# Nanobody mutants against a Bacillales methyltransferase domain-containing protein

The target is a methyltransferase domain-containing protein from Bacillales.

Target sequence: MRNNYLDLLAYFGIGGAHPGGLPLTKSILRNEAIGPSNSVLDIGCGTGQTAEYIVTQFNCPVTALDNHPIMVEKANERFKNKNYNVTIVNGNVENLPLPNNSFNFILSESVVTFTSISKSLQELYRVLMKNGTMILIEMTAEQTLTEEMKIKICDFYGIKEILSENEWKARIHEAGFDKIQIVNISTELVQSEINDLNPSPNIDIKYYDIWDQHNELTDEIDSQLGYRAFRCSRS

Starting nanobody, numbered sequentially along the chain: QLQLVESGGGLVQAGGSLRLSCTASGSMRSIGWFRQGPGKEREFVAVIYWYDDSEYYVDSVKGRFTISRDNAKNTLYLQMNSLKSEDTAVYYCAATALYNSDPNTYWGKGTRVTVSS

Predicted complex (target, then binder):
């Protein structure tokens, strides 16, 4: 299914497009015990910005997965002719082409909301090793989110549902994760500062217009939509 | 159907200035300038956003080119200063329509800019 917003991110080669951006991700990851003995899965890797940070900061193997062919192409280009232990995978998080119990750490940055949430969470649980940890960063409905605004957001971003904090916890628990901690909260959508762009050479004016509409919608949303970073454990 | 007509191209010496115009047959939403140099693919130059009138430029023209719009005249401008030989190109105006659920983009036929040494 075509998704105008995800196509926009891919054409512009935007890294760290989730709320809080790469600085938030770095802050969260520094509080985790990640090191050379870890096997890390980065879901929705985009152009590979976060995967590069993980492999260089923690010296561990990283599998980086995205289903957008332009993102995969840009990620492959980022790591071409480099000695980083990063494997780029073109795959769908709803049905990962990865074995059971393969990773002891999973990072998922604003990806699951764009999918069939329960299917994706079940797949993430399946590939996570016992005693493994998943960091899940997702936009989250605040109590002030109106039904009218929810319809607008879903239509614009091409998503089926927007979950509240408690609904996220319930879905994560249903997938099999047995300890869920909130390690970051914001009640504001703040546009990430874009520091790592890799734009395609000929981007249609349509995508500049989609960016314009995104900015307009973000201002209209105001504080009705926030984000959470969930730390999810599998025993 | 939105129709776009560019004007203002021509021959200019390096270091010189030109002002391009793009007049539309109707109201435009997001509008921008693109260019295609000899033997090159078309590339983005500048856009002015409808929502907040913010401007975005390709790095190679920042500080030299200025995009602007006059919504009452349905006209987009590109002021090009300190022109360089690498700015030689056919310049195209592109836009989306303001009051249209159709996602189509519209392009002008282009105006030629030649920068001589």
């Amino acid at each position: 299914m075509r998704n105008n917003y995800l196509d926009l991110l891919a054409y512009f080669g935007i890294g760290g497009a989730h709320p809080g951006g790469l600085p938030l991700t770095k802050s969260i990851l520094r509080n985790e015990a990640i090191g050379p003995s870890n096997s890390v899965l980065d879901i929705g890797c985009g152009t590979g910005q976060t995967a590069e940070y993980i492999v260089t900061q923690f010296n561990c193997p990283v599998t980086a997965l995205d289903n957008h062919p332009i993102m995969v192409e840009k990620a492959n280009e980022r790591f071409k002719n480099k000695n980083y232990n990063v494997t780029i995978v073109n795959g769908n998080v709803e049905n990962l082409p990865l074995p059971n119990n393969s990773f002891n750490f999973i990072l998922s940055e604003s990806v699951v909301t764009f999918t069939s949430i329960s299917k994706s969470l079940q797949e993430l649980y399946r590939v996570l090793m016992k005693n493994g940890t998943m960091i899940l960063i997702e936009m989250t409905a605040e109590q002030t989110l109106t039904e009218e605004m929810k319809i607008k957001i879903c239509d614009f971003y091409g998503i089926k549902e927007i979950l509240s904090e408690n609904e996220w916890k319930a879905r994560i628990h249903e997938a099999g994760f047995d300890k869920i901690q909130i390690v970051n909260i914001s009640t504001e959508l703040v546009q990430s500062e874009i520091n790592d762009l890799n734009p395609s050479p000929n981007i249609d004016i349509k995508y500049y217009d989609i960016w314009d509409q995104h900015n307009e919608l973000t201002d209209e949303i105001d504080s009705q939509l926030g984000y959470r970073a969930f730390r999810c454990s599998r025993s | 159907q939105l129709q776009l007509v560019e004007s203002g191209g021509g021959l200019v010496q390096a270091g010189g200035s030109l002002r391009l115009s793009c007049t539309a047959s109707g109201s435009m939403r997001s509008i921008g300038w693109f260019r295609q140099g000899p033997g090159k693919e078309r590339e983005f130059v500048a856009v002015i956003y409808w929502y907040d009138d913010s401007e975005y430029y390709v790095d190679s023209v920042k500080g030299r080119f200025t995009i602007s719009r006059d919504n009452a005249k349905n006209t987009l401008y590109l002021q090009m200063n300190s022109l360089k030989s690498e700015d030689t190109a056919v310049y195209y105006c592109a836009a989306t329509a303001l009051y249209n659920s159709d996602p189509n983009t519209y392009w002008g036929k282009g105006t030629r800019v030649t920068v001589s040494s």

All structures and binding outcomes here come from computation, and none has been measured.

## 1. N100->R

The N100->R mutant ranks far worse than the starting design. N100, in the binder's CDR3 loop, has no consistent contact with the target, yet with a long, positively charged arginine there the nanobody cannot be placed reliably. No lost contact of the asparagine explains this, and the start remains the working design.

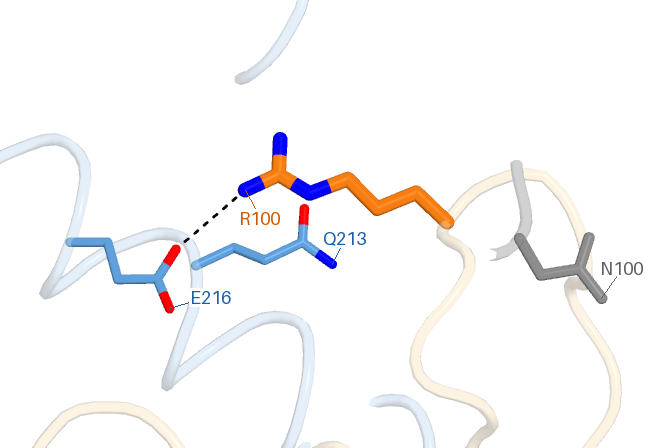
N100->R, with the old side chain in gray, the new one in orange and target Q213 and E216 in blue. Dashes in these pictures mark polar contacts in a single prediction; the text follows the consensus of the predictions, so the two can differ.

## 2. I31->A

With I31->A, the nanobody is expected to be a much stronger binder. Position 31, at the end of CDR1, only grazes target I205 with either side chain. The differences lie elsewhere: binder V47 now meets I205, and T96 takes over from T105 against target K206. The smaller side chain may help indirectly, by letting its surroundings settle differently. This mutant becomes the working design.

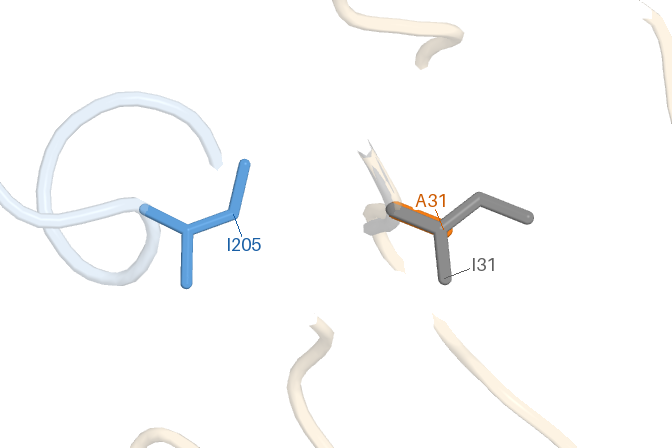
I31->A, shown with target I205.

## 3. R29->N + T96->R

Together, R29->N + T96->R are predicted to be very damaging. In the working design, R29 of CDR1 forms salt bridges with target D209 and E216, while T96 of CDR3 lies against K206 and hydrogen-bonds to D209. The mutant has no dependable binding mode. Asparagine lacks the charge for those bridges, and arginine at 96 brings bulk and positive charge toward a lysine, so either could be responsible. Neither is kept.

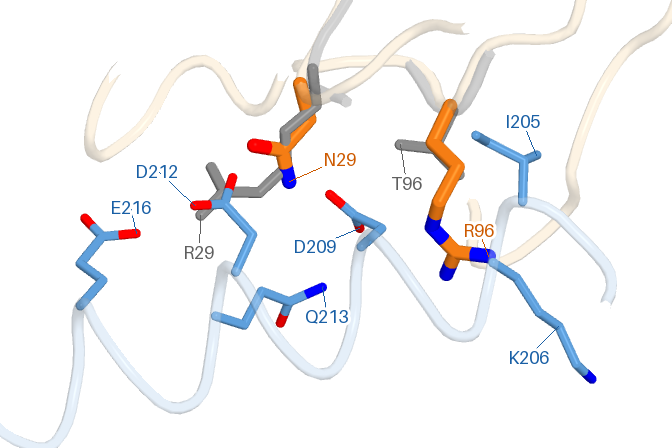
R29->N + T96->R overlaid on the earlier design's pose, with target I205, K206, D209, D212, Q213 and E216.

## 4. N100->R with A31 in place

N100->R, now made in the design carrying A31, ranks far worse. The asparagine still has no lasting partner on the target, and arginine again leaves the complex uncertain. The same result in both backgrounds suggests that arginine fits this part of CDR3 poorly, so N100 stays.

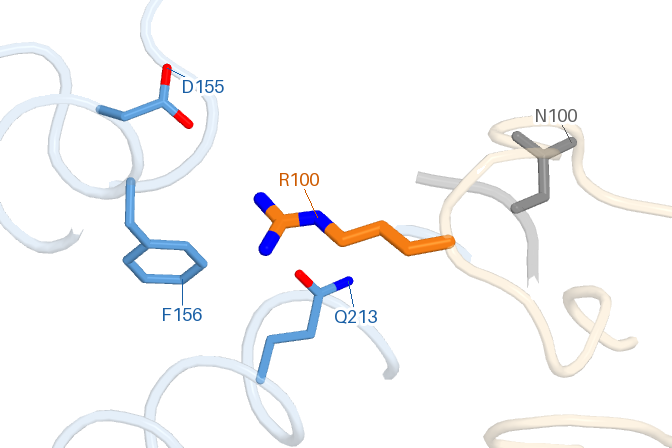
N100->R, shown with target D155, F156 and Q213.

## 5. Y51->F

The Y51->F mutant is expected to be a much weaker binder. Y51, in CDR2, rests on target N215, E216 and D219, with a hydrogen bond to D219 and a backbone hydrogen bond to D212. Phenylalanine preserves everything except the bond to D219. One inference is that a ring held beside this carboxylate needs a hydroxyl to suit its polar surroundings. Y51 is retained.

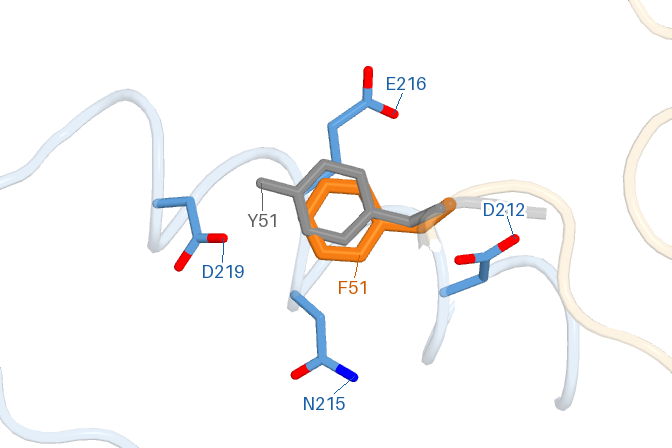
Y51->F with target D212, N215, E216 and D219.

## 6. G32->L + Y51->F

G32->L + Y51->F is far inferior by the score and is set aside. Binder G32 makes only glancing contact with target I205, and the double mutant yields no trustworthy placement. Leucine may crowd a spot where glycine leaves room, but Y51->F already carries a large penalty alone, so the leucine's share is unclear.

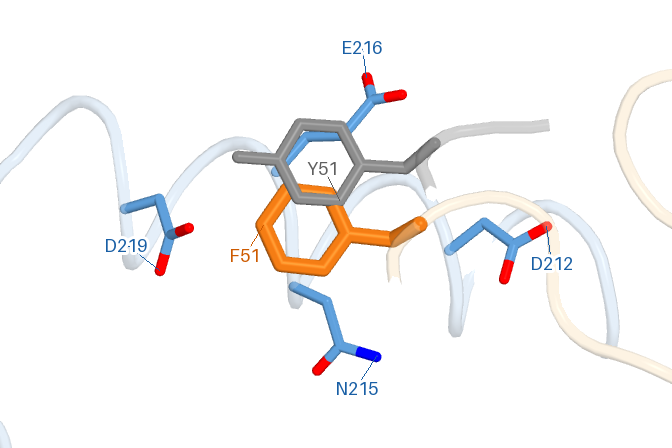
The Y51->F mutation of this pair, with target D212, N215, E216 and D219.

## 7. R29->F

R29->F is expected to hurt greatly. The binder's arginine lies along target D209 and pairs its charge with both D209 and E216. Phenylalanine offers this acidic stretch of helix a large neutral ring, and no convincing complex emerges. Bulk apparently cannot stand in for the salt bridges, and the working design keeps R29.

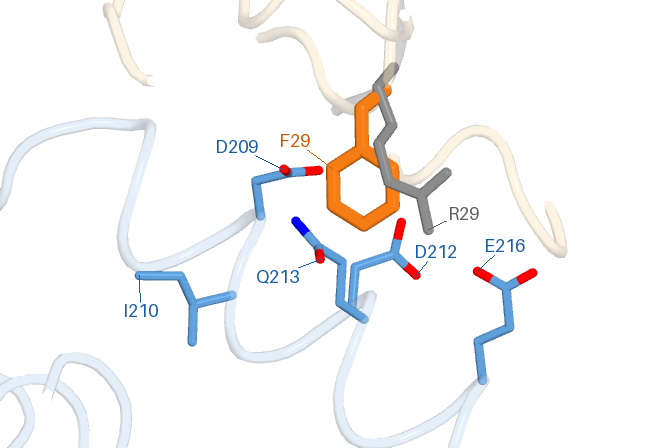
R29->F superimposed on the earlier design's pose, with target D209, I210, D212, Q213 and E216.

## 8. R29->Q

The R29->Q mutant ranks far worse than the working design. Glutamine is fairly long and can donate hydrogen bonds, but it cannot reproduce the salt bridges to target D209 and E216, and the nanobody's placement is again uncertain. With both polar and aromatic replacements faring badly, positive charge is probably what matters here. The mutation is dropped.

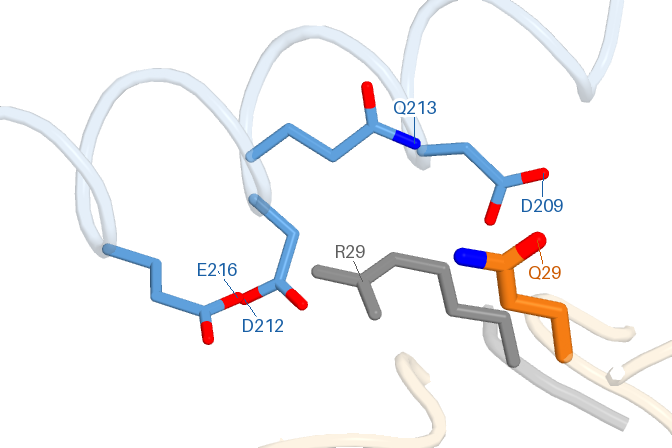
R29->Q with target D209, D212, Q213 and E216.

## 9. S30->T

S30->T is predicted to be advantageous. The CDR1 serine hydrogen-bonds to target D209 and D212. Threonine keeps both bonds and also reaches the ring of Y208, plausibly thanks to its extra methyl group.

Elsewhere, binder R29 stops packing against D209 and V47 leaves I205, while binder D52 is no longer close to the like-charged D212. Added packing and eased repulsion could both contribute. T30 enters the working design.

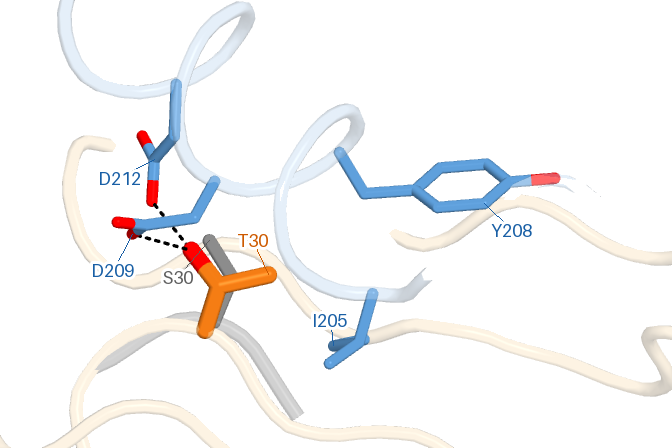
S30->T with target I205, Y208, D209 and D212.

## 10. Y51->I

Y51->I gives a mutant that is far inferior by the score. Isoleucine holds the backbone bond to target D212 and touches D212 and E216, but loses N215 and D219. Binder T30 also loses its bond to D212, T105 leaves K206, and D52 returns near D212, although R29 and V47 recover their packing. A branched, nonpolar side chain seems poorly matched to this acidic surface, and Y51 stays.

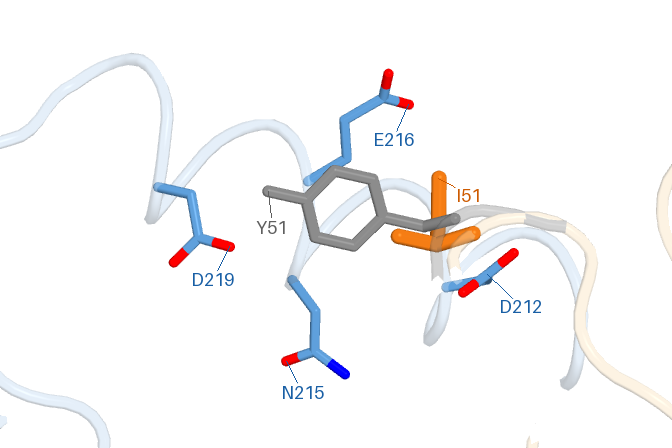
Y51->I, shown with target D212, N215, E216 and D219.

## 11. T30->V + D53->G

The T30->V + D53->G mutant ranks better. Valine is shaped like threonine but has no hydroxyl, so position 30 trades its hydrogen bonds for broader packing across target I205, Y208, D209 and D212. Binder R29 shifts a salt bridge from D209 to D212 and settles against D209 and Q213. Binder Y56 and T105 give up packing on Y208 and K206, respectively.

Position 53, in CDR2, has no stable contact before or after, though glycine adds flexibility and removes a negative charge from a loop facing an acidic helix. The two effects cannot be separated, and both mutations are carried forward.

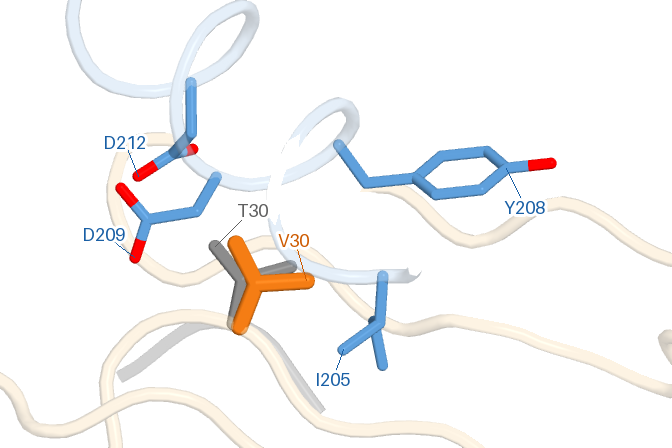
The T30->V mutation, with target I205, Y208, D209 and D212.

## 12. D52->I + T105->V

Combining D52->I + T105->V is predicted to be highly damaging. Isoleucine removes the like-charge pairing of binder D52 with target D212 but finds no contact of its own. In CDR3, T105 hydrogen-bonds to target D204 and the backbone of K206, whereas valine only rests against I205 and K206. Losing those bonds is a plausible cause, though neither mutation is tested alone and neighboring contacts also shift. The working design is unchanged.

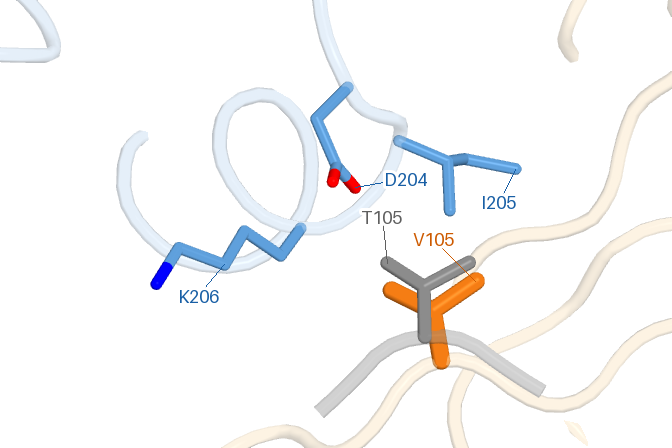
The T105->V mutation, with target D204, I205 and K206.

## 13. Y49->L

Y49->L is predicted to be tolerated, ranking about level with the working design. Y49, at the start of CDR2, sits against target Y208, W211 and D212, and leucine retains Y208 and D212. Among the accompanying shifts, binder Y56 replaces F44 against Y208. A hydrophobic side chain without a ring appears sufficient here, but it brings no gain, so Y49 remains.

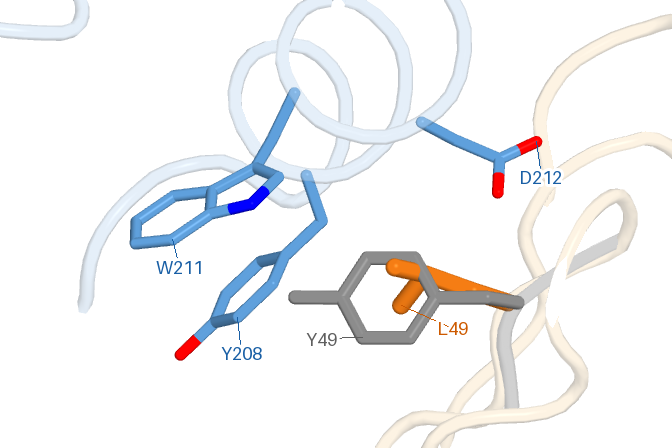
Y49->L with target Y208, W211 and D212.

## 14. D52->Y + P103->Y

With D52->Y + P103->Y, the nanobody is expected to be a weaker binder. Y52 replaces a charge repulsion with packing and a hydrogen bond to target D212, which looks favorable locally. In CDR3, P103 nestles against target K206, D209 and I210, while the larger tyrosine keeps only I210 of these and extends to F156 and Q213. Losing the fit or rigidity of proline may outweigh any gain at 52, but the pair leaves that open. Neither is adopted.

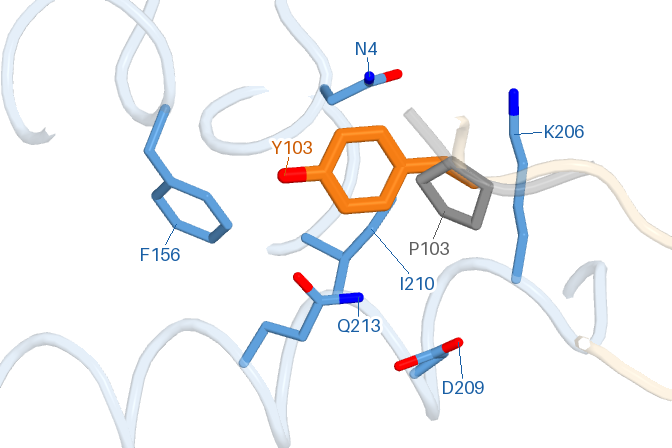
The P103->Y mutation, with target N4, F156, K206, D209, I210 and Q213.

## 15. S101->T

The S101->T mutant ranks about the same as the working design. This CDR3 position makes a backbone hydrogen bond to target Q213 with either residue, which probably explains why an added methyl group matters so little. S101 is kept.

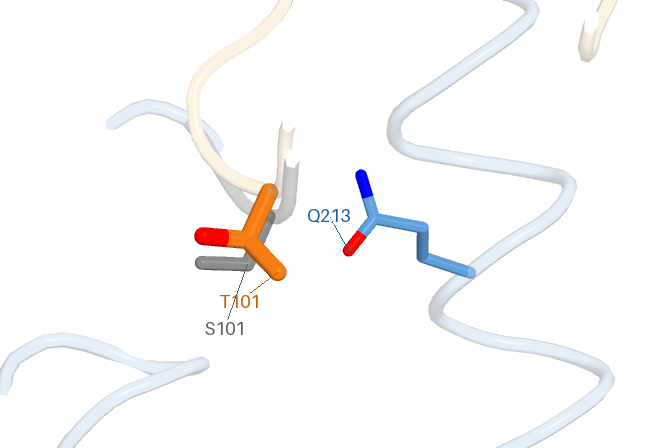
S101->T, shown with target Q213.

## 16. Y51->D + T96->I

Y51->D + T96->I is expected to hurt severely. Aspartate puts a negative charge where the binder's tyrosine meets target D212, E216 and D219. Isoleucine removes the hydroxyl with which T96, lying against I205 and K206, can bond to D209. Either change could be at fault, and the modelled complex is too uncertain to show new contacts. Both are discarded.

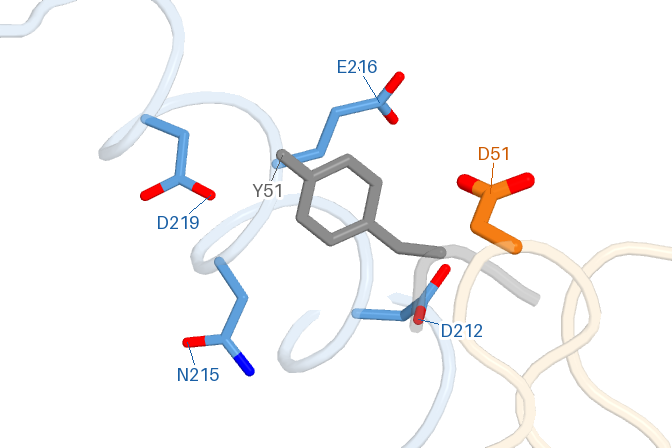
Y51->D overlaid on the earlier design's pose, with target D212, N215, E216 and D219.

## 17. Y51->S

Y51->S is predicted to be tolerated, with essentially no change in rank. Serine retains none of the tyrosine's contacts, and binder W50 loses its backbone bond to target D212. Other interactions appear: R29 regains a salt bridge to D209, Y49 bonds to the backbone of Y208, and N100 makes a backbone bond to Q213.

These may compensate, and the bond to D219 is evidently dispensable in this background. Phenylalanine and isoleucine, tried in earlier backgrounds, perhaps suffer from holding nonpolar bulk against acidic residues, which serine avoids. The working design keeps Y51.

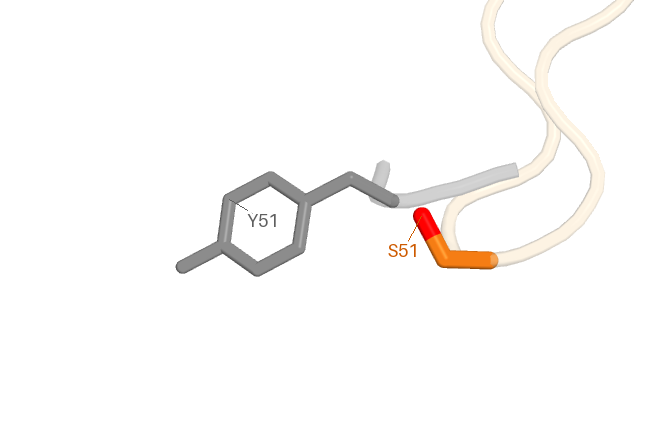
Y51->S with the old binder laid onto the new pose and no target residue near enough to draw.

## The best-ranked design

The best design is mutant 11, which carries S30->V + I31->A + D53->G relative to the start. It ranks far better than the start, and its interface is predicted with confidence.

Final sequence: QLQLVESGGGLVQAGGSLRLSCTASGSMRVAGWFRQGPGKEREFVAVIYWYDGSEYYVDSVKGRFTISRDNAKNTLYLQMNSLKSEDTAVYYCAATALYNSDPNTYWGKGTRVTVSS

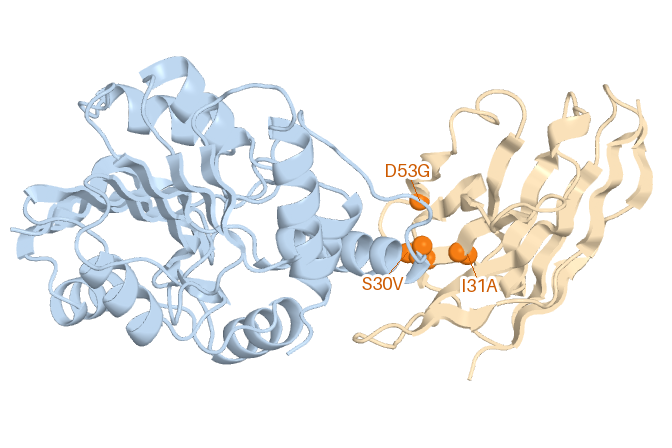
The whole final complex, with the target in pale blue, the binder in pale orange and side chains that differ from the start as orange spheres.

## What this target wants from a binder

The predictions favor a binder that covers both the hydrophobic and the acidic parts of the target's helical stretch from I205 to D219. Target I205 and Y208 take nonpolar or aromatic side chains, supplied by binder V30, F34, F44, V47 and Y49, with leucine also acceptable at 49. A compact, branched residue suits position 30, and alanine is much preferred to isoleucine at 31. Valine at 30 and glycine at 53 are supported only as a pair.

Along the acidic surface, the predictions favor arginine at binder position 29, and tyrosine or, in the final background, serine at 51. They also favor retaining the hydrogen-bonding threonines at 96 and 105 and the proline at 103, although that evidence comes only from double mutants.

The changes predicted to be most clearly worth avoiding are a neutral residue at 29, a purely nonpolar one at 51 and arginine at 100. Leucine at 32 and aspartate at 51 are also suspect, though neither is tested alone.